# Side-chain swaps in a minibinder against a probable N-acetyltransferase

The target was probable N-acetyltransferase 14 from Micavibrio aeruginosavorus.

Target sequence: MAEISVEIVAYGTPLYDSVTDLRRAILRAPLGLDFTQEELAAEIADVHFAALAGGEVVGTLLLHPINRTTVQLKRMAVAERAQKQGIGRVLVLAAENYARKNNVQTITMHARETARGFYESLGYVIDGDPFDEQNIPHIVMFKTI

Starting binder: MKEALTDEELEEALARAREEFEREFSRKEPTPEEIEKFMRRLRRSIRPDLPMDQRYRILKFYEFVQRFVERKRRQ

The predicted pose of the binder on its target:
């Protein structure tokens, strides 16, 4: 198994394009959708993380700034071949360390209901009632870090 | 490694970007592709390790772009 590293990805670079390809394959292609140019443009302020195994992107997420102390964790995607190897946990922990170092106090998310147990194991708690997003059940979760 | 911009340096860069955006699209509605290309150029002109407390200012610039497009569609 190649060692897993996590890097922050600069917007609009070749690595960003690789991360976007992974997000597209995991999050949008199964729904028959793509990311619009408007959605990609909206990411200008976001902090993108890439999990790399042997130089290959195997996972990603981003932190979207809400205000000076709150960010939203979005767009978690792990390559099918790399699932169940703790990539998601490594990504979330790296994002939390970055956020804490940058004076963020709260991370929030719209978690798929099927991922609720994963985020609960990392200390996230439910906030509110389930709702549908892209025809998939979601729930708001947050953590004070 | 990293070197943070001062808040003043960031605001100056965003003010210049706003003027450039308005000038470039003064006579035509930008397409989604043109907007993405502009955003890519802007982000490249700013350091890749921008601190989180400055990133929300960049988000406000994108909100300006969205309002600009809405105004153009009504003209």
């Amino acid at each position: 198994m190649a060692e897993i590293s996590v890097e922050i990805v600069a917007y609009g670079t070749p690595l960003y394009d690789s991360v976007t390809d992974l997000r597209r394959a995991i999050l949008r292609a199964p729904l028959g959708l793509d990311f619009t140019q408007e959605e990609l443009a909206a990411e200008i302020a976001d902090v993108h993380f890439a999990a790399l195994a042997g130089g290959e992107v195997v996972g990603t997420l981003l932190l979207h700034p809400i205000n000076r102390t709150t960010v939203q964790l979005k767009r978690m995607a792990v390559a099918e071949r790399a699932q169940k190897q703790g990539i998601g946990r490594v990504l979330v922990l790296a994002a939390e360390n970055y956020a804490r170092k940058n004076n963020v106090q709260t991370i929030t998310m719209h978690a798929r209901e099927t991922a609720r147990g994963f985020y609960e194991s990392l200390g996230y708690v439910i906030d509110g009632d389930p709702f549908d997003e892209q025809n998939i059940p979601h729930i708001v979760m947050f953590k004070t870090i | 490694m990293k070197e943070a911009l001062t808040d003043e340096e960031l605001e100056e860069a965003l003010a210049r970007a706003r003027e450039e955006f308005e000038r470039e699209f003064s006579r035509k509605e930008p397409t989604p592709e043109e907007i993405e290309k502009f955003m890519r150029r802007l982000r490249r002109s700013i350091r890749p390790d921008l601190p989180m407390d400055q990133r929300y200012r960049i988000l406000k610039f994108y909100e300006f772009v969205q309002r600009f497009v809405e105004r153009k569609r009504r003209q």

All structures and binding outcomes were computed by a model rather than measured.

## 1. I35→W/E36→L/L42→A

Given I35→W/E36→L/L42→A, the model expected weaker binding than for the starting design, which remained the reference. In helix 2 of the binder, E36 had rested against target Q37 and A41, while I35 and L42 made no lasting target contact. The variant could not be placed reliably, and no single swap could be blamed.

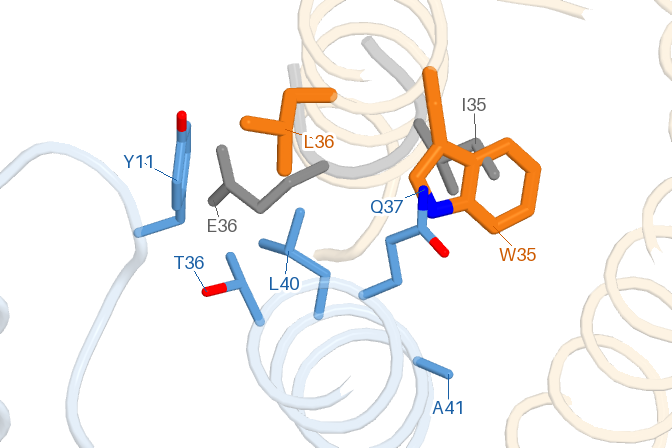
E36→L and I35→W near target Y11, Q37, L40 and A41, with old side chains gray, new ones orange and target residues blue. Here and below, any dashes link polar atoms that lie close in one sampled model; some don't hold up in repeat predictions, and the text doesn't count them.

## 2. R43→E

Under R43→E, interaction with the target was predicted to be disfavoured. Binder R43, in helix 2, had packed against target Y11 and I44 and hydrogen-bonded to the I44 backbone. Glutamate is shorter and cannot donate that bond to a carbonyl, which may explain why no dependable pose emerged.

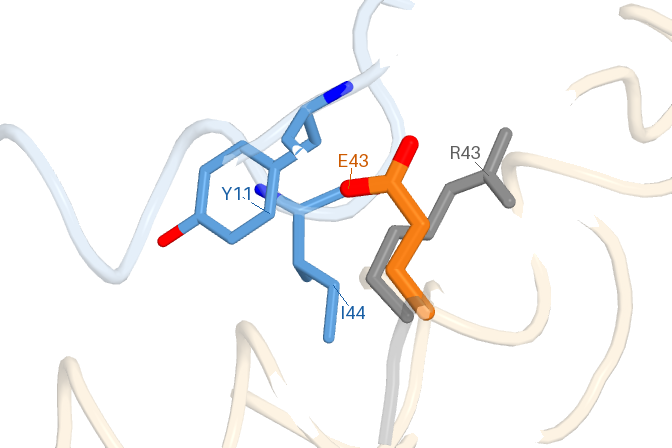
R43→E, laid onto the earlier design's pose, beside target Y11 and I44.

## 3. L59→V

L59→V was a probable wash for predicted binding and was not kept. The smaller helix 3 side chain still met target H64 and added P65. Elsewhere, binder R40 gained a hydrogen bond to target Y11, while binder R55 stopped packing on target A45.

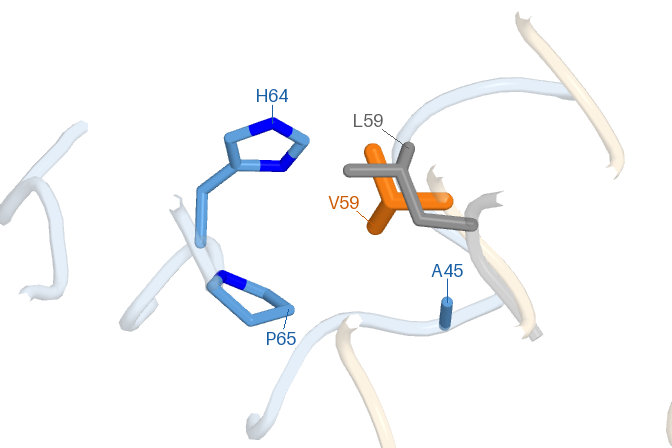
L59→V with target A45, H64 and P65.

## 4. E33→K/R55→H/L59→V

Against the reference, E33→K/R55→H/L59→V was predicted to bind more strongly, and it became the new reference. In binder helix 2, K33 only grazed target Q37, where glutamate had packed. In helix 3, H55 kept the hydrogen bond to the target's A45 backbone and the packing on V47, but lost the bond to D46. Binder V59 again met target H64 and P65.

Binder P48 also reached target A10, and the binder's M52 backbone bonded to target N102, while binder R43 lost its hydrogen bond. Since L59→V alone had been neutral, the gain probably required at least one of the other swaps.

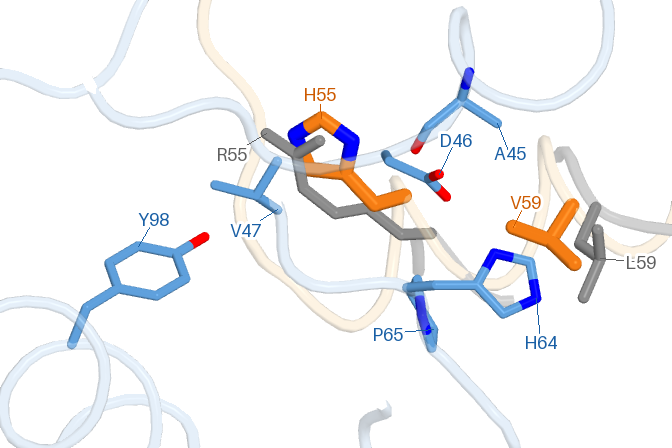
R55→H and L59→V with target A45, D46, V47, H64 and P65.

## 5. E36→D/R43→E

Given E36→D/R43→E, the model expected greatly diminished binding. Binder E36 had lain against target L40 and A41, and binder R43 against target Y11 and I44. No credible complex remained. R43→E had already been harmful alone, so the part played by the shorter aspartate was unclear.

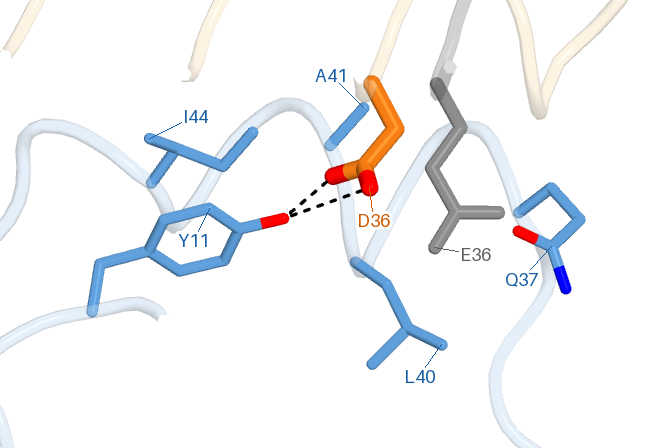
E36→D near target Q37, L40 and A41.

## 6. L50→K

Under L50→K, predicted interaction was strongly disfavoured. Binder L50, in the loop before helix 3, had only brushed target Y98, yet the variant had no reliable pose. So light a contact did not explain the loss; the leucine may instead have supported the loop's shape.

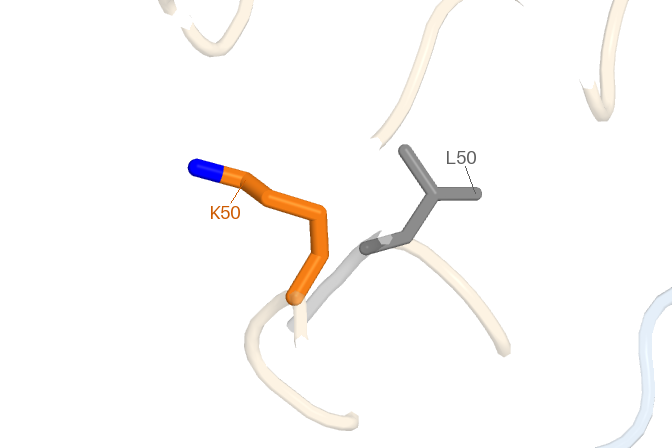
L50→K, with no target residue close enough to be drawn.

## 7. Y56→A

Y56→A brought a large impairment in predicted binding. Binder Y56, in helix 3, had spread across target P65, N67 and R68. A methyl group cannot cover the surface of an aromatic ring, and that lost packing probably explained the model's failure to settle on a pose.

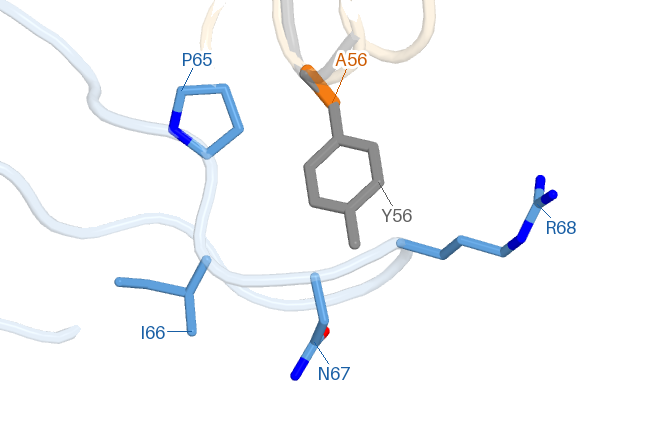
Y56→A with target P65, I66, N67 and R68.

## 8. K33→Y

Compared with the reference, K33→Y was about equivalent in predicted binding, and lysine was retained. The binder's tyrosine packed on target Q37, which lysine had hardly reached, but the extra contact brought no evident benefit.

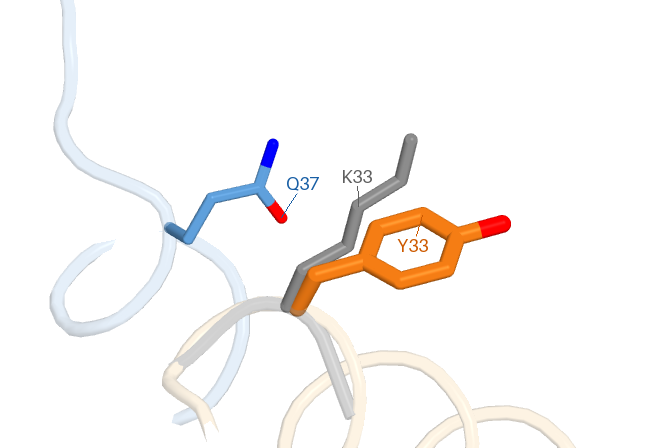
K33→Y beside target Q37.

## 9. I35→V/Y62→H

Given I35→V/Y62→H, the model expected improved binding, and both swaps were carried forward. Binder V35, like isoleucine, only skimmed target A41. In helix 3, H62 kept the packing on target A42 but gave up tyrosine's contact with A41 and its hydrogen bond to the E38 backbone. Binder V59 newly met target A45. Smaller side chains may have let the helices settle against the target, although neither swap was tested alone.

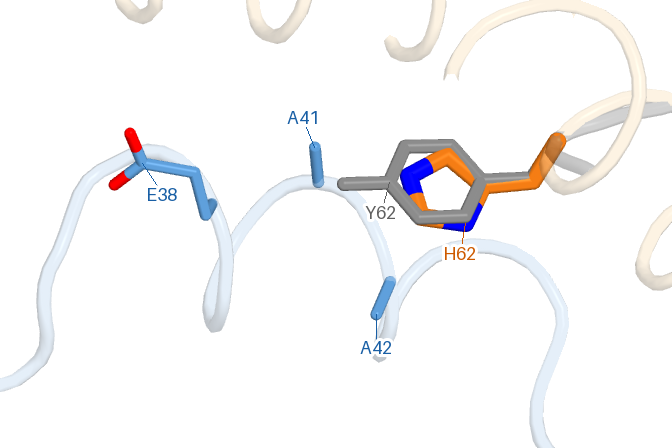
Y62→H with target E38, A41 and A42.

## 10. M39→L/R57→P

Under M39→L/R57→P, predicted interaction was heavily disfavoured. Binder L39, in helix 2, packed more fully on target A41 and I44, and P57 removed a like-charge pairing with target R68. Binder R40 gained a salt bridge to target D17 but left I44, and binder V59 left target H64. These mixed changes did not account for the drop. Proline lacks a backbone NH and may have distorted helix 3, but its effect was not isolated.

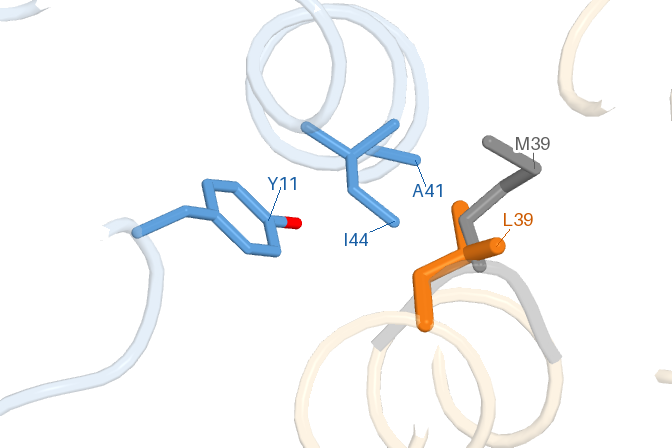
M39→L with target Y11, A41 and I44.

## 11. E36→F/M39→A

E36→F/M39→A was a probable impairment to modelled binding. Binder F36 added target Y11 to its contacts with L40 and A41, and binder A39 packed on target Y11, A41 and I44. In helix 3, however, binder Y56 lost target P65 and binder V59 lost target H64. The binder may have tilted toward helix 2 at the expense of helix 3.

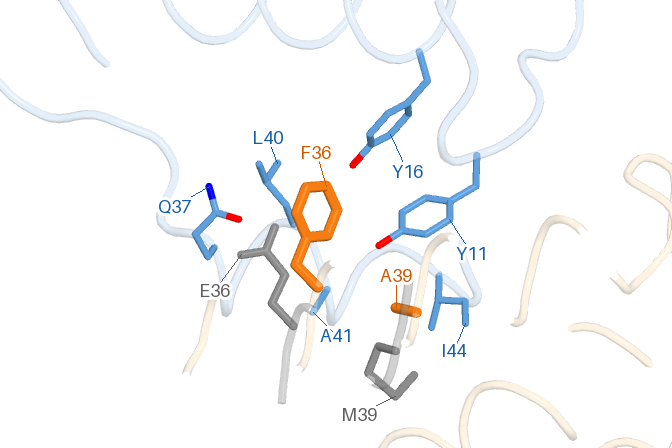
E36→F and M39→A with target Y11, Q37, L40, A41 and I44.

## 12. R43→E/L50→F/D53→N

Relative to the reference, R43→E/L50→F/D53→N was predicted to bind far more weakly, with no trustworthy pose. Binder L50 and D53, the latter in helix 3, had made only marginal contact with target Y98 and R68, respectively. Losing the binder arginine that lay on target Y11 and I44 may have been enough, leaving the other swaps unresolved.

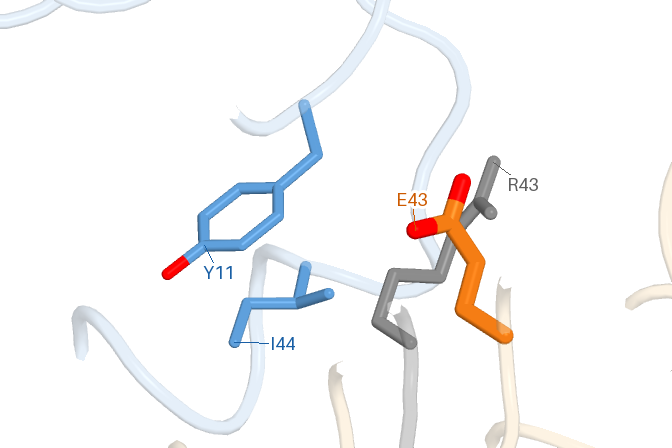
R43→E beside target Y11 and I44.

## 13. R43→K/R44→F/R57→F

Given R43→K/R44→F/R57→F, the model expected sharply diminished binding and could not seat the binder convincingly. Binder R44, in helix 2, had just reached target Y11, and binder R57 had been near target R68. Lysine kept the charge at binder position 43 without the flat guanidinium group, but the two added phenylalanines prevented a separate verdict on it.

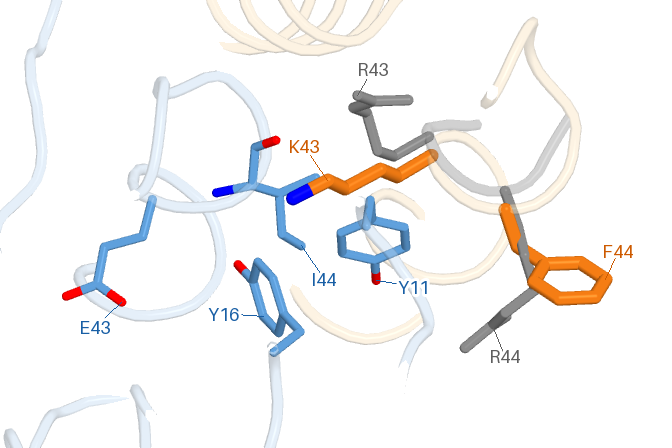
R43→K and R44→F, laid onto the earlier design's pose, near target Y11, Y16, E43 and I44.

## 14. E36→I/R40→M/M52→I

Under E36→I/R40→M/M52→I, predicted interaction was essentially unaffected, and the reference stood. In helix 2, binder I36 added target Q37, and binder M40 extended from target I44 to Y11, G12 and Y16. In helix 3, binder I52 kept target P65 and V71 and gained V104, but lost V47, Y98 and N102. Binder H55 also lost its hydrogen bond to target A45. The gains and losses may have cancelled.

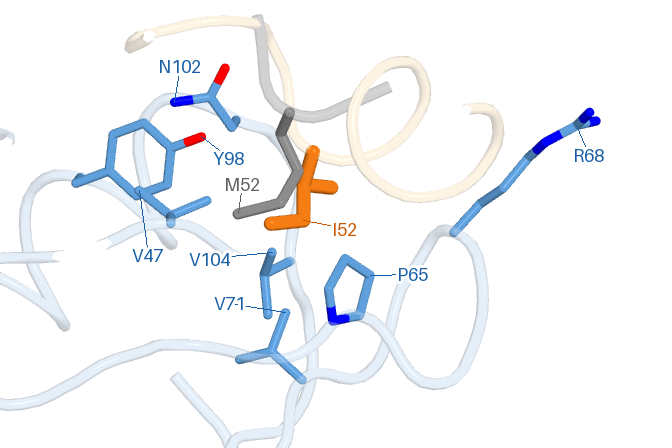
M52→I with target V47, P65, V71, Y98, N102 and V104.

## 15. E36→L

E36→L was a probable improvement in predicted binding and entered the reference. Binder L36 packed on target Q37 as well as L40 and A41, and the binder's K33 backbone gained a hydrogen bond to Q37. Leucine plausibly suited this largely nonpolar patch better than a carboxylate. The decline in variant 1 therefore probably involved its companion swaps, although the background also differed.

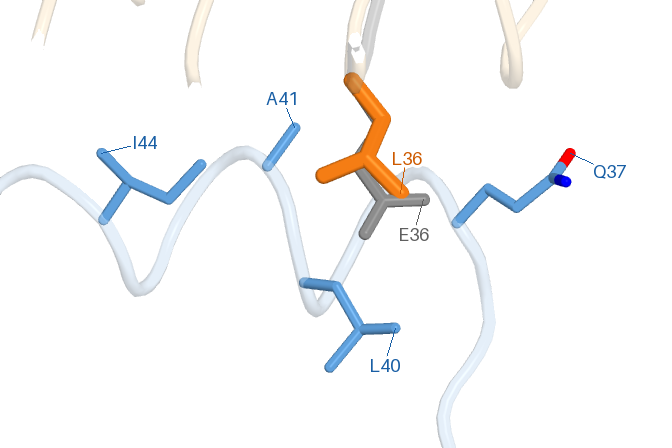
E36→L with target Q37, L40, A41 and I44.

## 16. V35→A

Set against the reference, V35→A was much weaker in predicted binding. The binder lost only a glancing contact with target A41 and gained packing elsewhere, so the contacts did not explain the result. A medium-sized side chain here may have braced the binder's own helices.

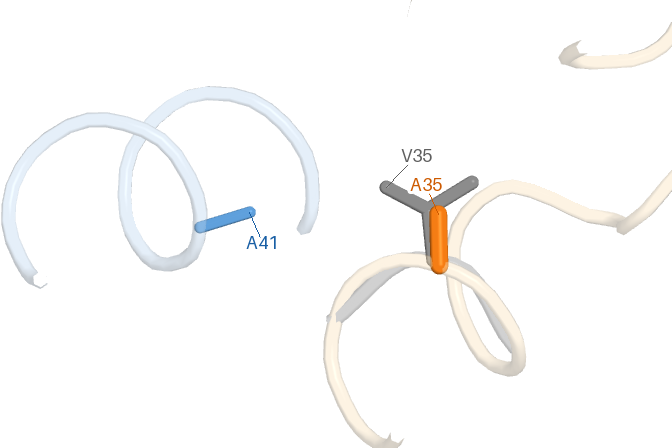
V35→A beside target A41.

## 17. R43→L/I58→M/V59→M

Given R43→L/I58→M/V59→M, the model expected severely diminished binding and found no convincing arrangement. Binder R43 had regained its hydrogen bond to the target's I44 backbone, which leucine's side chain cannot make. In helix 3, binder I58 and V59 had both rested on target A45, and V59 also on H64 and P65. Longer methionines may have crowded this surface, but the effects could not be separated.

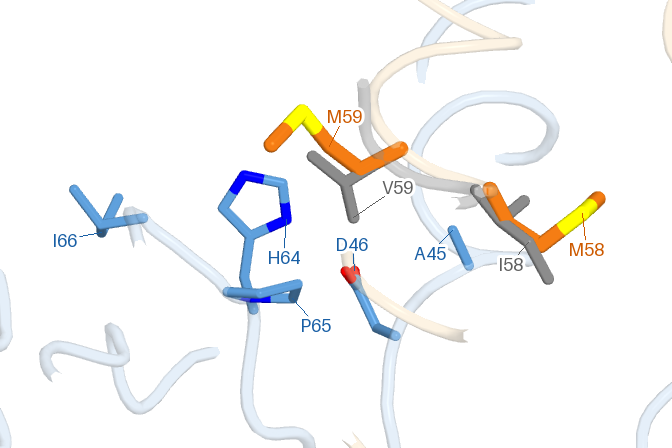
V59→M and I58→M with target A45, D46, H64 and P65.

## 18. P51→S

Under P51→S, predicted interaction was favoured, and the swap joined the reference. In the binder's loop, serine lightly touched target N102 as well as Y98. The larger changes were distant: binder M39 packed on target I44, and binder R40 moved from I44 to target Y11 and bonded to the G12 backbone. Binder R57 drew away from target R68, while binder V59 lost target H64. A more flexible loop may have allowed this adjustment.

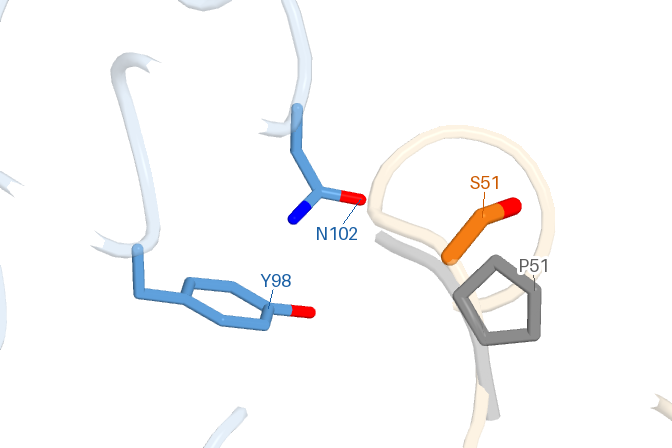
P51→S beside target Y98 and N102.

## 19. A4→T/M52→I

A4→T/M52→I was a probable wash for predicted binding and was not adopted. Binder position 4, in the N-terminal loop, made no consistent target contact either way. Binder I52 lost target V47 and P65 but kept V71, Y98, N102 and V104, along with the backbone hydrogen bond to N102. As in variant 14, this site appeared to tolerate a branched hydrophobic residue.

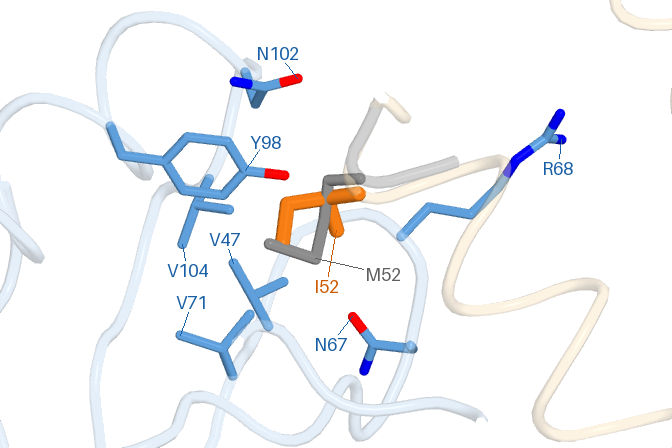
M52→I with target V47, V71, Y98, N102 and V104.

## Final design and what the predictions favoured

The best design was variant 18, which differed from the start by E33→K/I35→V/E36→L/P51→S/R55→H/L59→V/Y62→H. It had a confidently modelled interface and far stronger predicted binding.

Final binder: MKEALTDEELEEALARAREEFEREFSRKEPTPKEVLKFMRRLRRSIRPDLSMDQHYRIVKFHEFVQRFVERKRRQ

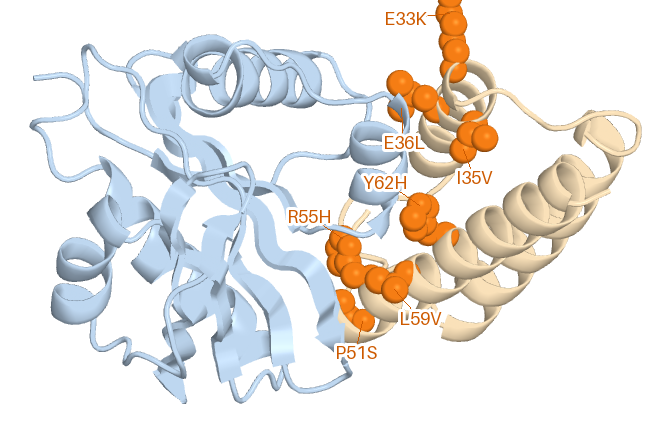
The whole final complex, with the target pale blue, the binder pale orange and side chains that differ from the start as orange spheres.

Along binder helix 2, the predictions favoured leucine at 36, against target Q37, L40 and A41, and arginine at 43, against target Y11 and I44. Binder R40 ended with a salt bridge to target D17, although a variant carrying methionine there fared about as well.

Along helix 3, they favoured aromatic Y56 over target P65 to R68, and methionine or isoleucine at 52, against target V71, Y98 and V104. Binder I58 and V59 covered target A45, flanked by histidines at 55 and 62 that had been adopted only in combination with other swaps. The preceding loop did best with L50 and S51.

The predictions argued against alanine at binder positions 35 or 56, lysine at 50 and glutamate at 43; every variant that replaced R43 lost its reliable pose. Proline within helix 3 was also suspect, and added contacts alone did not assure stronger predicted binding.